The nanobody covered a small, proline-rich patch on a bacterial DUF2218 domain-containing protein. The patch consisted of two loops and their adjoining strands, and it presented mostly small nonpolar side chains and exposed backbone, with charged residues alongside. All structures were computed, and the effects on binding, however reasonable they seem, were forecasts rather than measurements.

Target sequence: MKYFHRTHVSPDQAIRKAAAFFAPRLPPVEEGARRRRFAGPIGRLTVTVLAEGGHYTLVTVETDQPGESEIDKLAKRFLAVVHTMEEPTHVLRGSY

Starting nanobody: EVQLVESGGGLVQAGGSLRLSCVASGIIIRLTLMAWYRQPPGNERDWVATIRGNKIYLADSVKGRFTVSRDNAKNTLYLQMNSLEPEDTATYYCWDEDNRIWGQGTLVTVSS

Predicted starting complex, target first:
């Protein structure tokens, strides 16, 4: 399955979060500035980040499993975490 | 047929060291993504380490204490475990990611 999320979180922030989020759950098998791969008994997962239009990052998570498997639930949970990163840090000057 | 056979487990005191072996047949371990997992008594299998080519990845819980190596001539994967703690007590398995095959496991018991 393939999942997408657009965010104001930078590509560097998103890729660092992917490494921290997945490593305890799935072994890393490839590291890169814009791509991280993970693989284990529950399946294989790739995170890719792409800067779009100067203000957005497209975060793509692709799994080797059909939807609703454990690894697909992890992929969706990660994208929810990326969304939450934007909400707490999506603060204009002045407080919320 | 791919087969993985772990050995080298046993009883060791805290602070001690052990080296586990995983002998492979039916694959070439140099070309294979291999991993170590462990299953503590009554718990699920946890990832320990992965090796692919010259790249090694370790779980945070074992960094600085465990190392992974292989002997290509013997087609054998090793796990060197140092500074062992009672929490390292588990059955240790090697895993072939490419063929998705488990070994039979070797028991490690770390006593206080």
């Amino acid at each position: 399955m393939k999942y997408f999320h657009r965010t104001h979180v930078s590509p560097d922030q998103a890729i660092r979060k992917a490494a921290a989020f997945f490593a305890p759950r799935l072994p890393p098998v490839e590291e890169g500035a814009r791509r991280r791969r993970f693989a284990g008994p529950i399946g294989r997962l790739t995170v890719t980040v792409l800067a779009e239009g100067g203000h957005y990052t497209l975060v793509t998570v692709e799994t080797d499993q059909p939807g609703e498997s454990e690894i697909d639930k992890l992929a969706k949970r990660f994208l929810a975490v990326v969304h939450t990163m934007e909400e707490p840090t999506h603060v204009l000057r002045g407080s919320y | 047929e791919v087969q993985l056979v772990e050995s080298g487990g046993g009883l060791v005191q805290a602070g001690g060291s052990l080296r586990l072996s995983c002998v492979a047949s039916g694959i070439i371990i140099r070309l294979t993504l291999m991993a170590w997992y462990r299953q503590p008594p009554g718990n699920e299998r946890d990832w320990v380490a992965t090796i692919r080519g010259n790249k090694i990845y370790l779980a945070d819980s074992v960094k600085g204490r465990f190392t992974v190596s292989r002997d290509n001539a013997k087609n054998t994967l090793y796990l060197q475990m140092n500074s062992l703690e009672p929490e390292d007590t588990a059955t240790y398995y090697c895993w072939d990611e490419d063929n998705r095959i488990w070994g039979q496991g070797t028991l490690v018991t770390v006593s206080s």

With each chain numbered sequentially rather than by an antibody scheme, the starting interface fell into two parts. In one, the binder's Leu33, Trp47 and Tyr57 lay against the target's Pro27, Pro28, Val29 and Glu31. In the other, binder residues Tyr37, Trp95, Arg100 and Trp102 surrounded target Pro41, while binder Glu97 paired with target Arg44. Each variant was made from, and compared with, the best design so far, called the template.

Valine in place of Ile29 was expected to leave affinity essentially unchanged. Neither side chain at this CDR1 position of the binder made lasting contact with the target, which probably explained why losing a methyl group mattered so little. Binder Tyr57 no longer rested on target Val29, at no evident cost. The starting design remained the template.

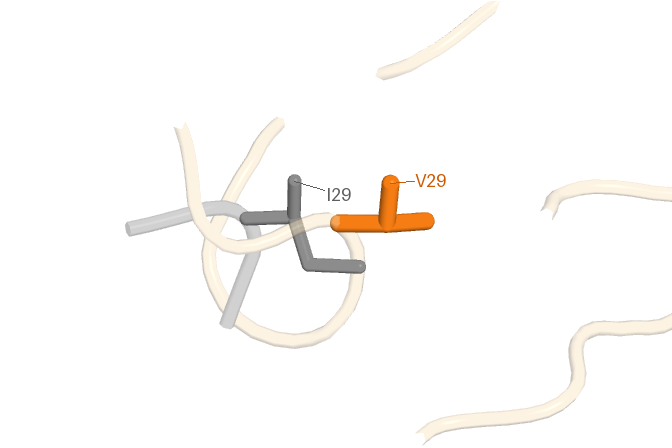
Valine in place of binder Ile29, with no target residue near enough to draw; close-ups show the old side chain in gray, the new one in orange and target residues in blue. Dashes in these pictures mark polar contacts in a single prediction; the text follows the consensus of the predictions, so the two can differ.

Asparagine in place of both Tyr57 and Glu97 came out far behind in the prediction. Tyr57, in CDR2, had covered target Pro28, Val29 and Glu31. Glu97, in CDR3, had lain against target Ala39 and held Arg44 through a salt bridge and a backbone hydrogen bond. Small, neutral asparagine could supply neither the ring nor the charge, but the variant could not be placed reliably on the target, and the two losses could not be separated.

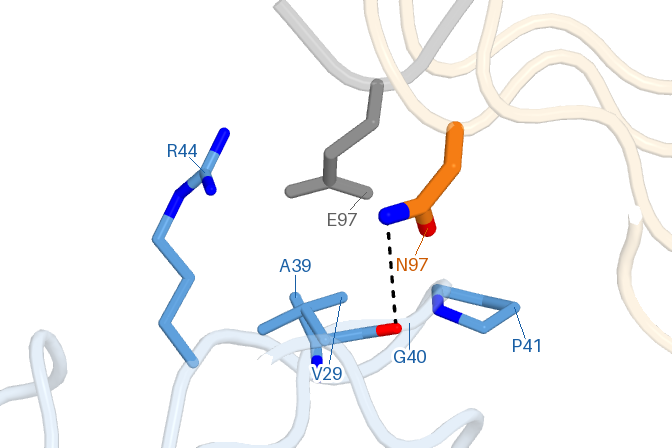
Asparagine in place of binder Glu97, with target Val29, Ala39, Gly40, Pro41 and Arg44.

Tyrosine in place of Arg100 was computed to be strongly unfavorable. This CDR3 arginine had rested on target Pro41 and formed hydrogen bonds to the backbone of Gly40 and Pro41, although it sat near the like charge of target Arg44. Tyrosine removed that charge, yet no dependable binding mode emerged. The backbone bonds apparently outweighed any repulsion.

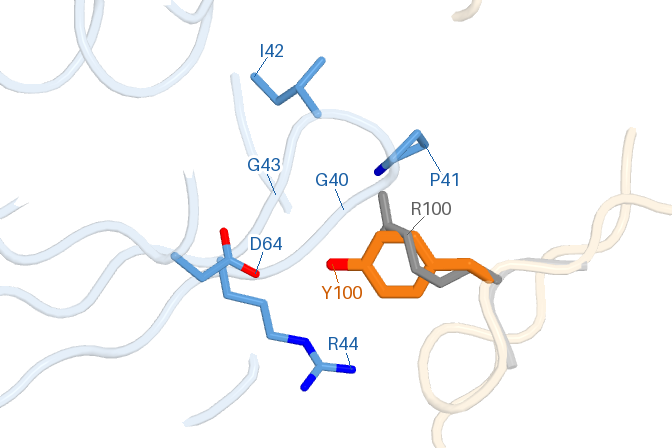
Tyrosine in place of binder Arg100, with target Gly40, Pro41, Ile42, Gly43, Arg44 and Asp64.

Phenylalanine in place of both Trp95 and Arg100 underperformed badly in silico, leaving the binder's position uncertain. Both CDR3 residues had touched target Pro41. Aromatic rings often stack well on proline, but phenylalanine offered less surface than tryptophan and none of arginine's hydrogen-bond donors. Either deficit could have contributed.

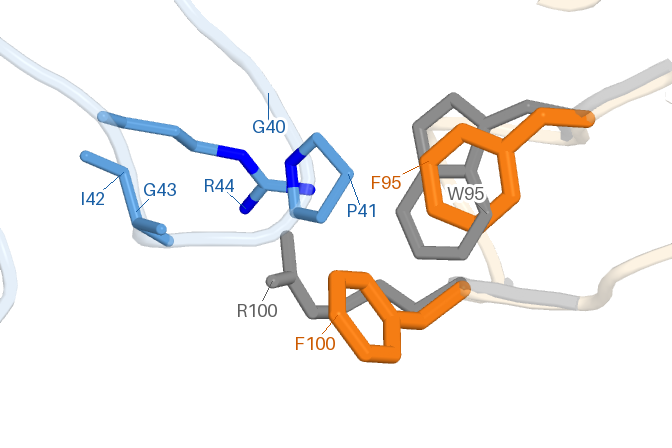
Phenylalanine in place of binder Trp95 and Arg100, overlaid on the template's pose, with target Gly40, Pro41, Ile42, Gly43 and Arg44.

Tyrosine in place of Arg52, together with lysine in place of Arg100, was expected to reduce affinity sharply. Arg52, in CDR2, had only grazed target Val29. Lysine preserved the charge at position 100 but lacked the broad guanidinium group that can bridge neighboring backbone carbonyls. This hinted that charge alone was insufficient, although the complex was too uncertain to inspect and the new tyrosine might also have interfered.

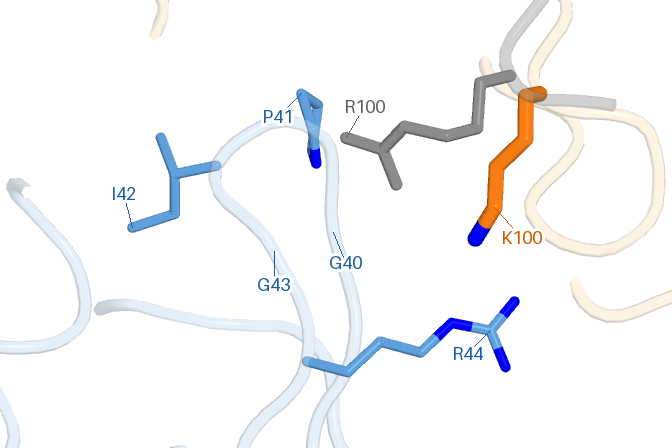
Lysine in place of binder Arg100, with target Gly40, Pro41, Ile42, Gly43 and Arg44.

With aspartate in place of Tyr57 and methionine in place of Glu97, the design fell far behind in the prediction and had no trustworthy orientation. Aspartate put a negative charge where a ring had lain against target Glu31, and methionine could not form the salt bridge to target Arg44. Both parts of the interface had plausibly suffered.

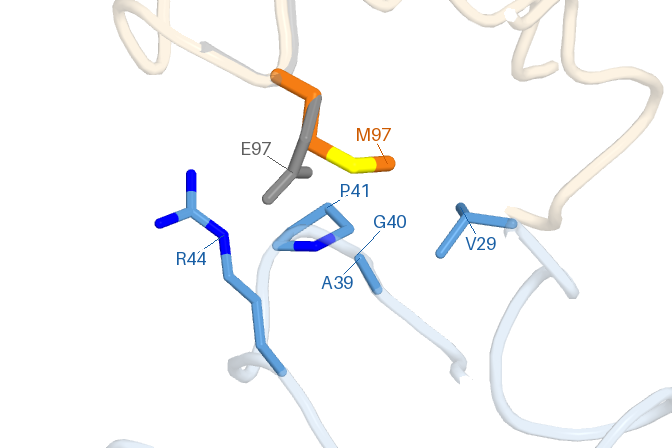
Methionine in place of binder Glu97, overlaid on the template's pose, with target Val29, Ala39, Gly40, Pro41 and Arg44.

Phenylalanine in place of Leu33 and alanine in place of Tyr57 were together computed to be unfavorable. Leu33, in CDR1, and Tyr57 had both leaned on target Val29. Alanine gave up nearly all of the tyrosine's surface, and a ring at position 33 seemingly did not compensate, though no reliable complex was available to show why.

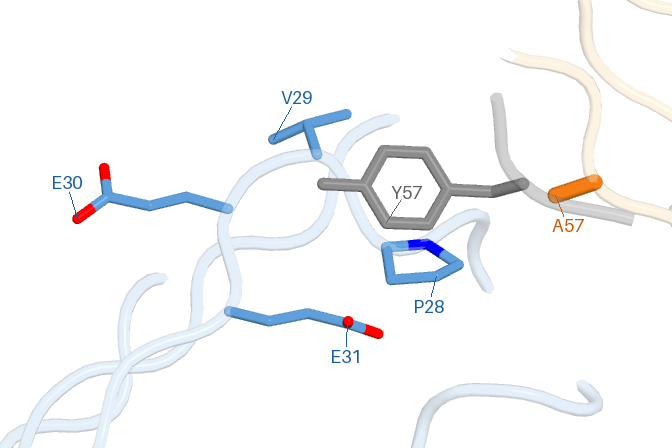
Alanine in place of binder Tyr57, with target Pro28, Val29, Glu30 and Glu31.

Phenylalanine in place of Arg100, as a single change, underperformed by a wide margin in silico and yielded no convincing complex. It showed that this change could do great harm even with Trp95 intact. As with tyrosine, the likely cause was the loss of arginine's bonds to the backbone of target Gly40 and Pro41.

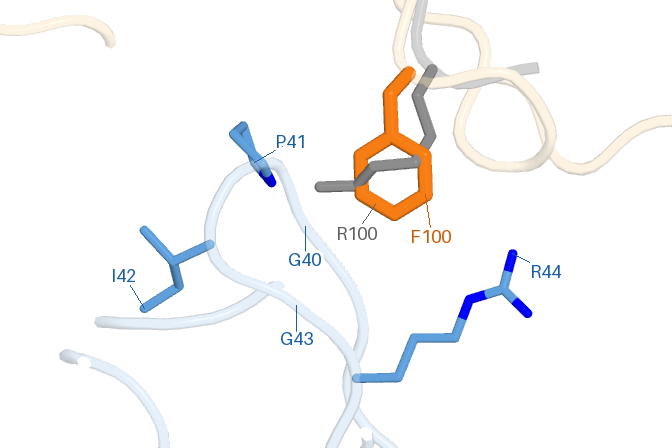
Phenylalanine in place of binder Arg100, with target Gly40, Pro41, Ile42, Gly43 and Arg44.

Methionine in place of Tyr57 was expected to reduce affinity. The tyrosine had presented a flat, rigid face to target Pro28, Val29 and Glu31, whereas the methionine variant found no well-defined position. A flexible nonpolar chain seemed a poor substitute for a ring here.

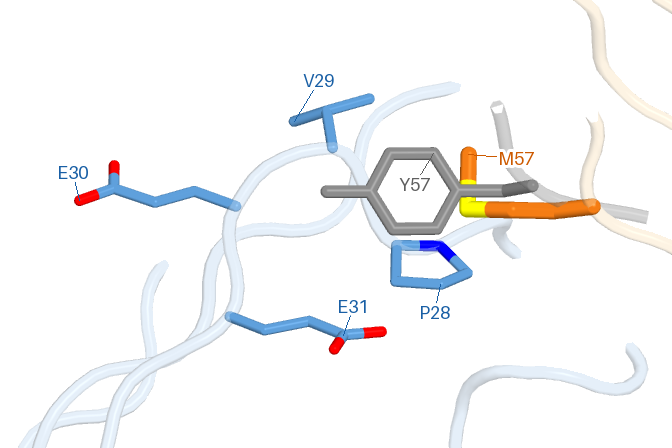
Methionine in place of binder Tyr57, with target Pro28, Val29, Glu30 and Glu31.

The variant with proline in place of Leu33 and phenylalanine in place of Tyr57 came out far behind in the prediction. Both original residues had contacted target Val29, and the new arrangement could not be modelled with confidence. Phenylalanine kept the ring, whereas proline removed a backbone hydrogen-bond donor and could have distorted the end of CDR1. Proline was therefore the likelier cause, though this pair alone could not establish it.

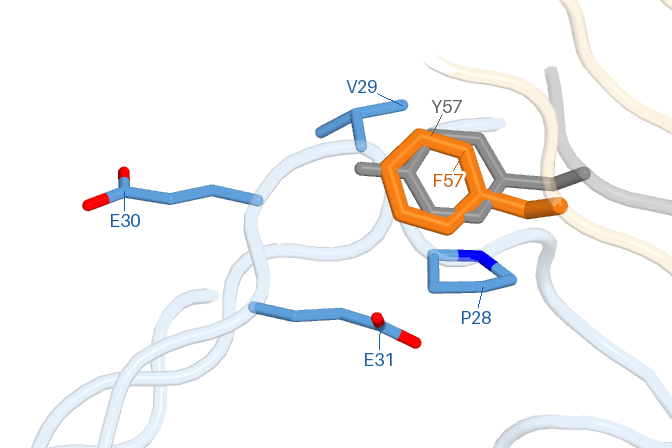
Phenylalanine in place of binder Tyr57, with target Pro28, Val29, Glu30 and Glu31.

Lysine in place of Tyr57 was computed to be highly unfavorable. In principle its charge could have complemented target Glu30 or Glu31, but no credible binding mode formed. Covering target Pro28 and its neighbors with a ring appeared to matter more than matching their charge.

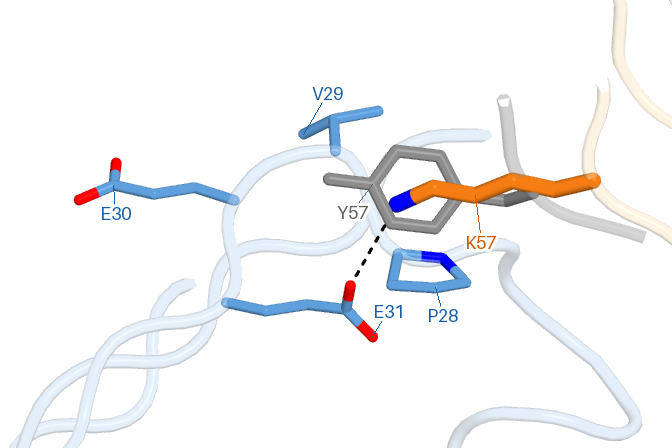
Lysine in place of binder Tyr57, with target Pro28, Val29, Glu30 and Glu31.

Serine in place of Thr50, combined with asparagine in place of Trp95, underperformed severely in silico and left the complex ill-defined. Thr50, in CDR2, had only brushed target Pro27, Pro28 and Val29, while Trp95 had pressed against Pro41. Both changes removed nonpolar surface, the second much more, but their effects were not isolated. The template was still the starting design.

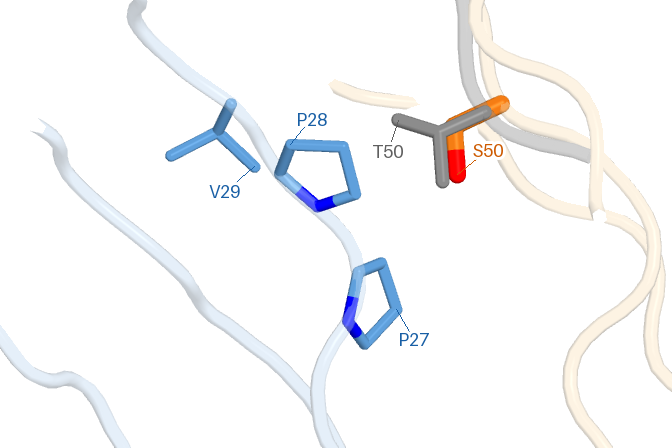
Serine in place of binder Thr50, overlaid on the template's pose, with target Pro27, Pro28 and Val29.

Asparagine in place of Arg52 was expected to enhance affinity. Where the long arginine had scarcely reached target Val29, the short amide formed a hydrogen bond to that residue's backbone. A marginal contact had thus become a specific one, which probably accounted for the gain. This variant became the template.

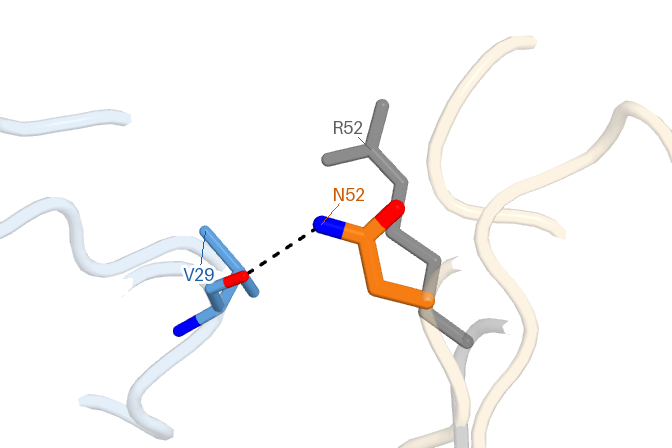
Asparagine in place of binder Arg52, with target Val29.

Valine in place of Ile29, paired with phenylalanine in place of Tyr57, came out ahead in the prediction. Binder position 29 again stayed clear of the target. Phe57 kept the contacts with target Pro28, Val29 and Glu31 and added Glu30, so the hydroxyl seemed dispensable. Because the valine had earlier been neutral on its own, phenylalanine was the more probable source of the gain, although it was never tested alone. Both changes joined Asn52 in the template.

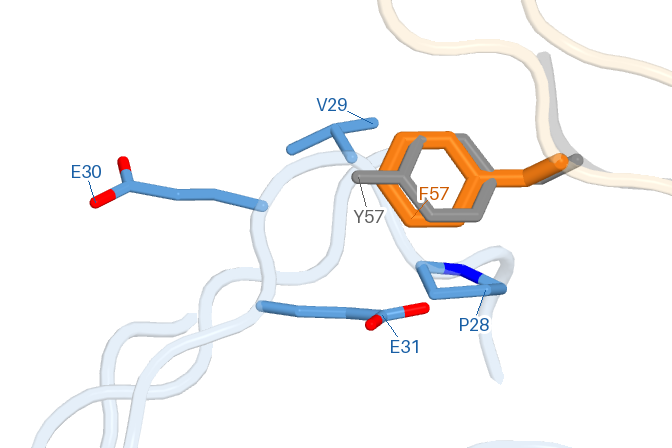
Phenylalanine in place of binder Tyr57, with target Pro28, Val29, Glu30 and Glu31.

Methionine in place of Thr50 and isoleucine in place of Phe57 together underperformed in silico. Met50 made firmer contact with target Pro27 and Val29 than threonine had, and binder Trp47 gained contact with target Leu26 and a hydrogen bond to the backbone of Ala23. However, Ile57 reached only Pro28, binder Asn52 lost its bond to Val29, and binder Glu44 came close to the like charge of target Glu70. These losses apparently outweighed the gains, and neither change was kept.

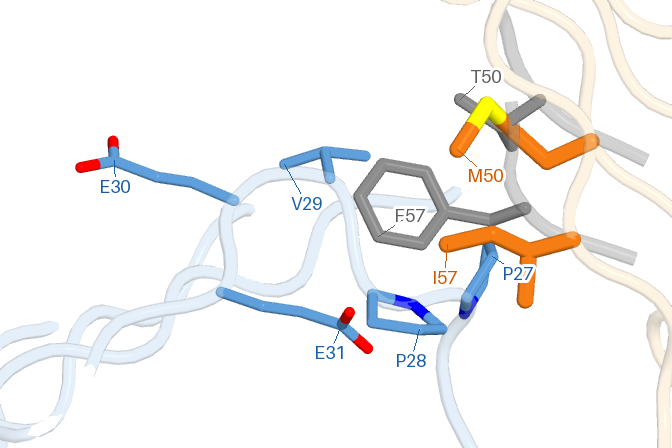
Methionine in place of binder Thr50 and isoleucine in place of Phe57, with target Pro27, Pro28, Val29, Glu30 and Glu31.

Valine in place of Leu33, with leucine in place of Thr50, was computed to be favorable. Val33 largely withdrew from target Val29, while Leu50 settled against Pro27 and Val29. Binder Trp47 again reached target Leu26 and bonded to the Ala23 backbone, and binder Glu97 gained a hydrogen bond to the backbone of Gly40. The Trp47 contacts had now accompanied two larger nonpolar residues at position 50, this time with Phe57 and the Asn52 bond preserved. The smaller valine may have made room for the leucine, but their shares were not separated. Both changes were retained.

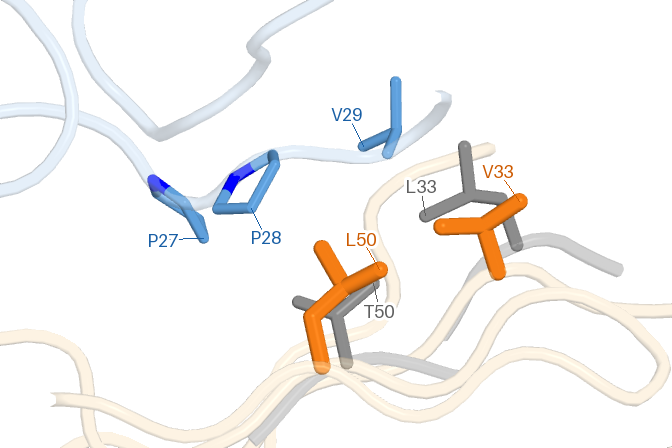
Valine in place of binder Leu33 and leucine in place of Thr50, with target Pro27, Pro28 and Val29.

This variant, carrying Val29, Val33, Leu50, Asn52 and Phe57, was the best overall. It came out far ahead of the starting design in the prediction, and its interface was modelled with confidence.

Final nanobody: EVQLVESGGGLVQAGGSLRLSCVASGIIVRLTVMAWYRQPPGNERDWVALINGNKIFLADSVKGRFTVSRDNAKNTLYLQMNSLEPEDTATYYCWDEDNRIWGQGTLVTVSS

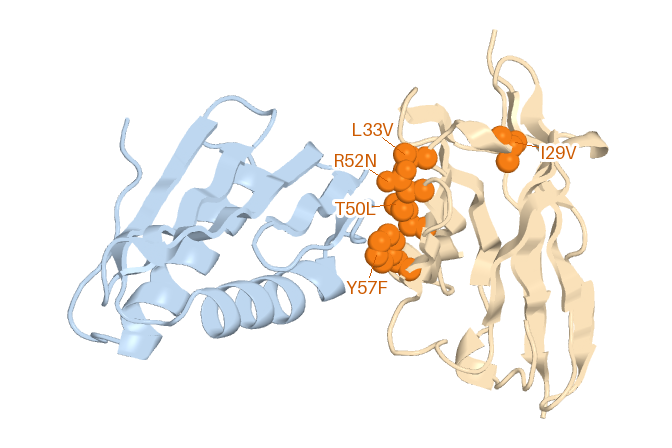
The whole final complex, with the target in pale blue, the binder in pale orange and the side chains that differ from the start as orange spheres.

Taken together, the predictions favored a binder that covered the target's prolines with nonpolar surface and formed hydrogen bonds to the adjacent backbone. Along target Pro27 to Glu31, they favored an aromatic ring at binder position 57, a short amide at 52 and leucine at 50, the last accompanied by valine at 33. Framework Trp47 extended this patch to target Ala23 and Leu26. Around target Pro41, they favored keeping Arg100 for its backbone bonds, Glu97 opposite target Arg44, and the aromatic group of Tyr37, Trp95 and Trp102. That support was uneven, since Glu97 and Trp95 were changed only alongside other residues and the framework aromatics not at all. The predictions argued against nonaromatic side chains at 57, against exchanging Arg100 for a ring despite the nearby positive charge and, less certainly, against lysine at 100 or proline at 33.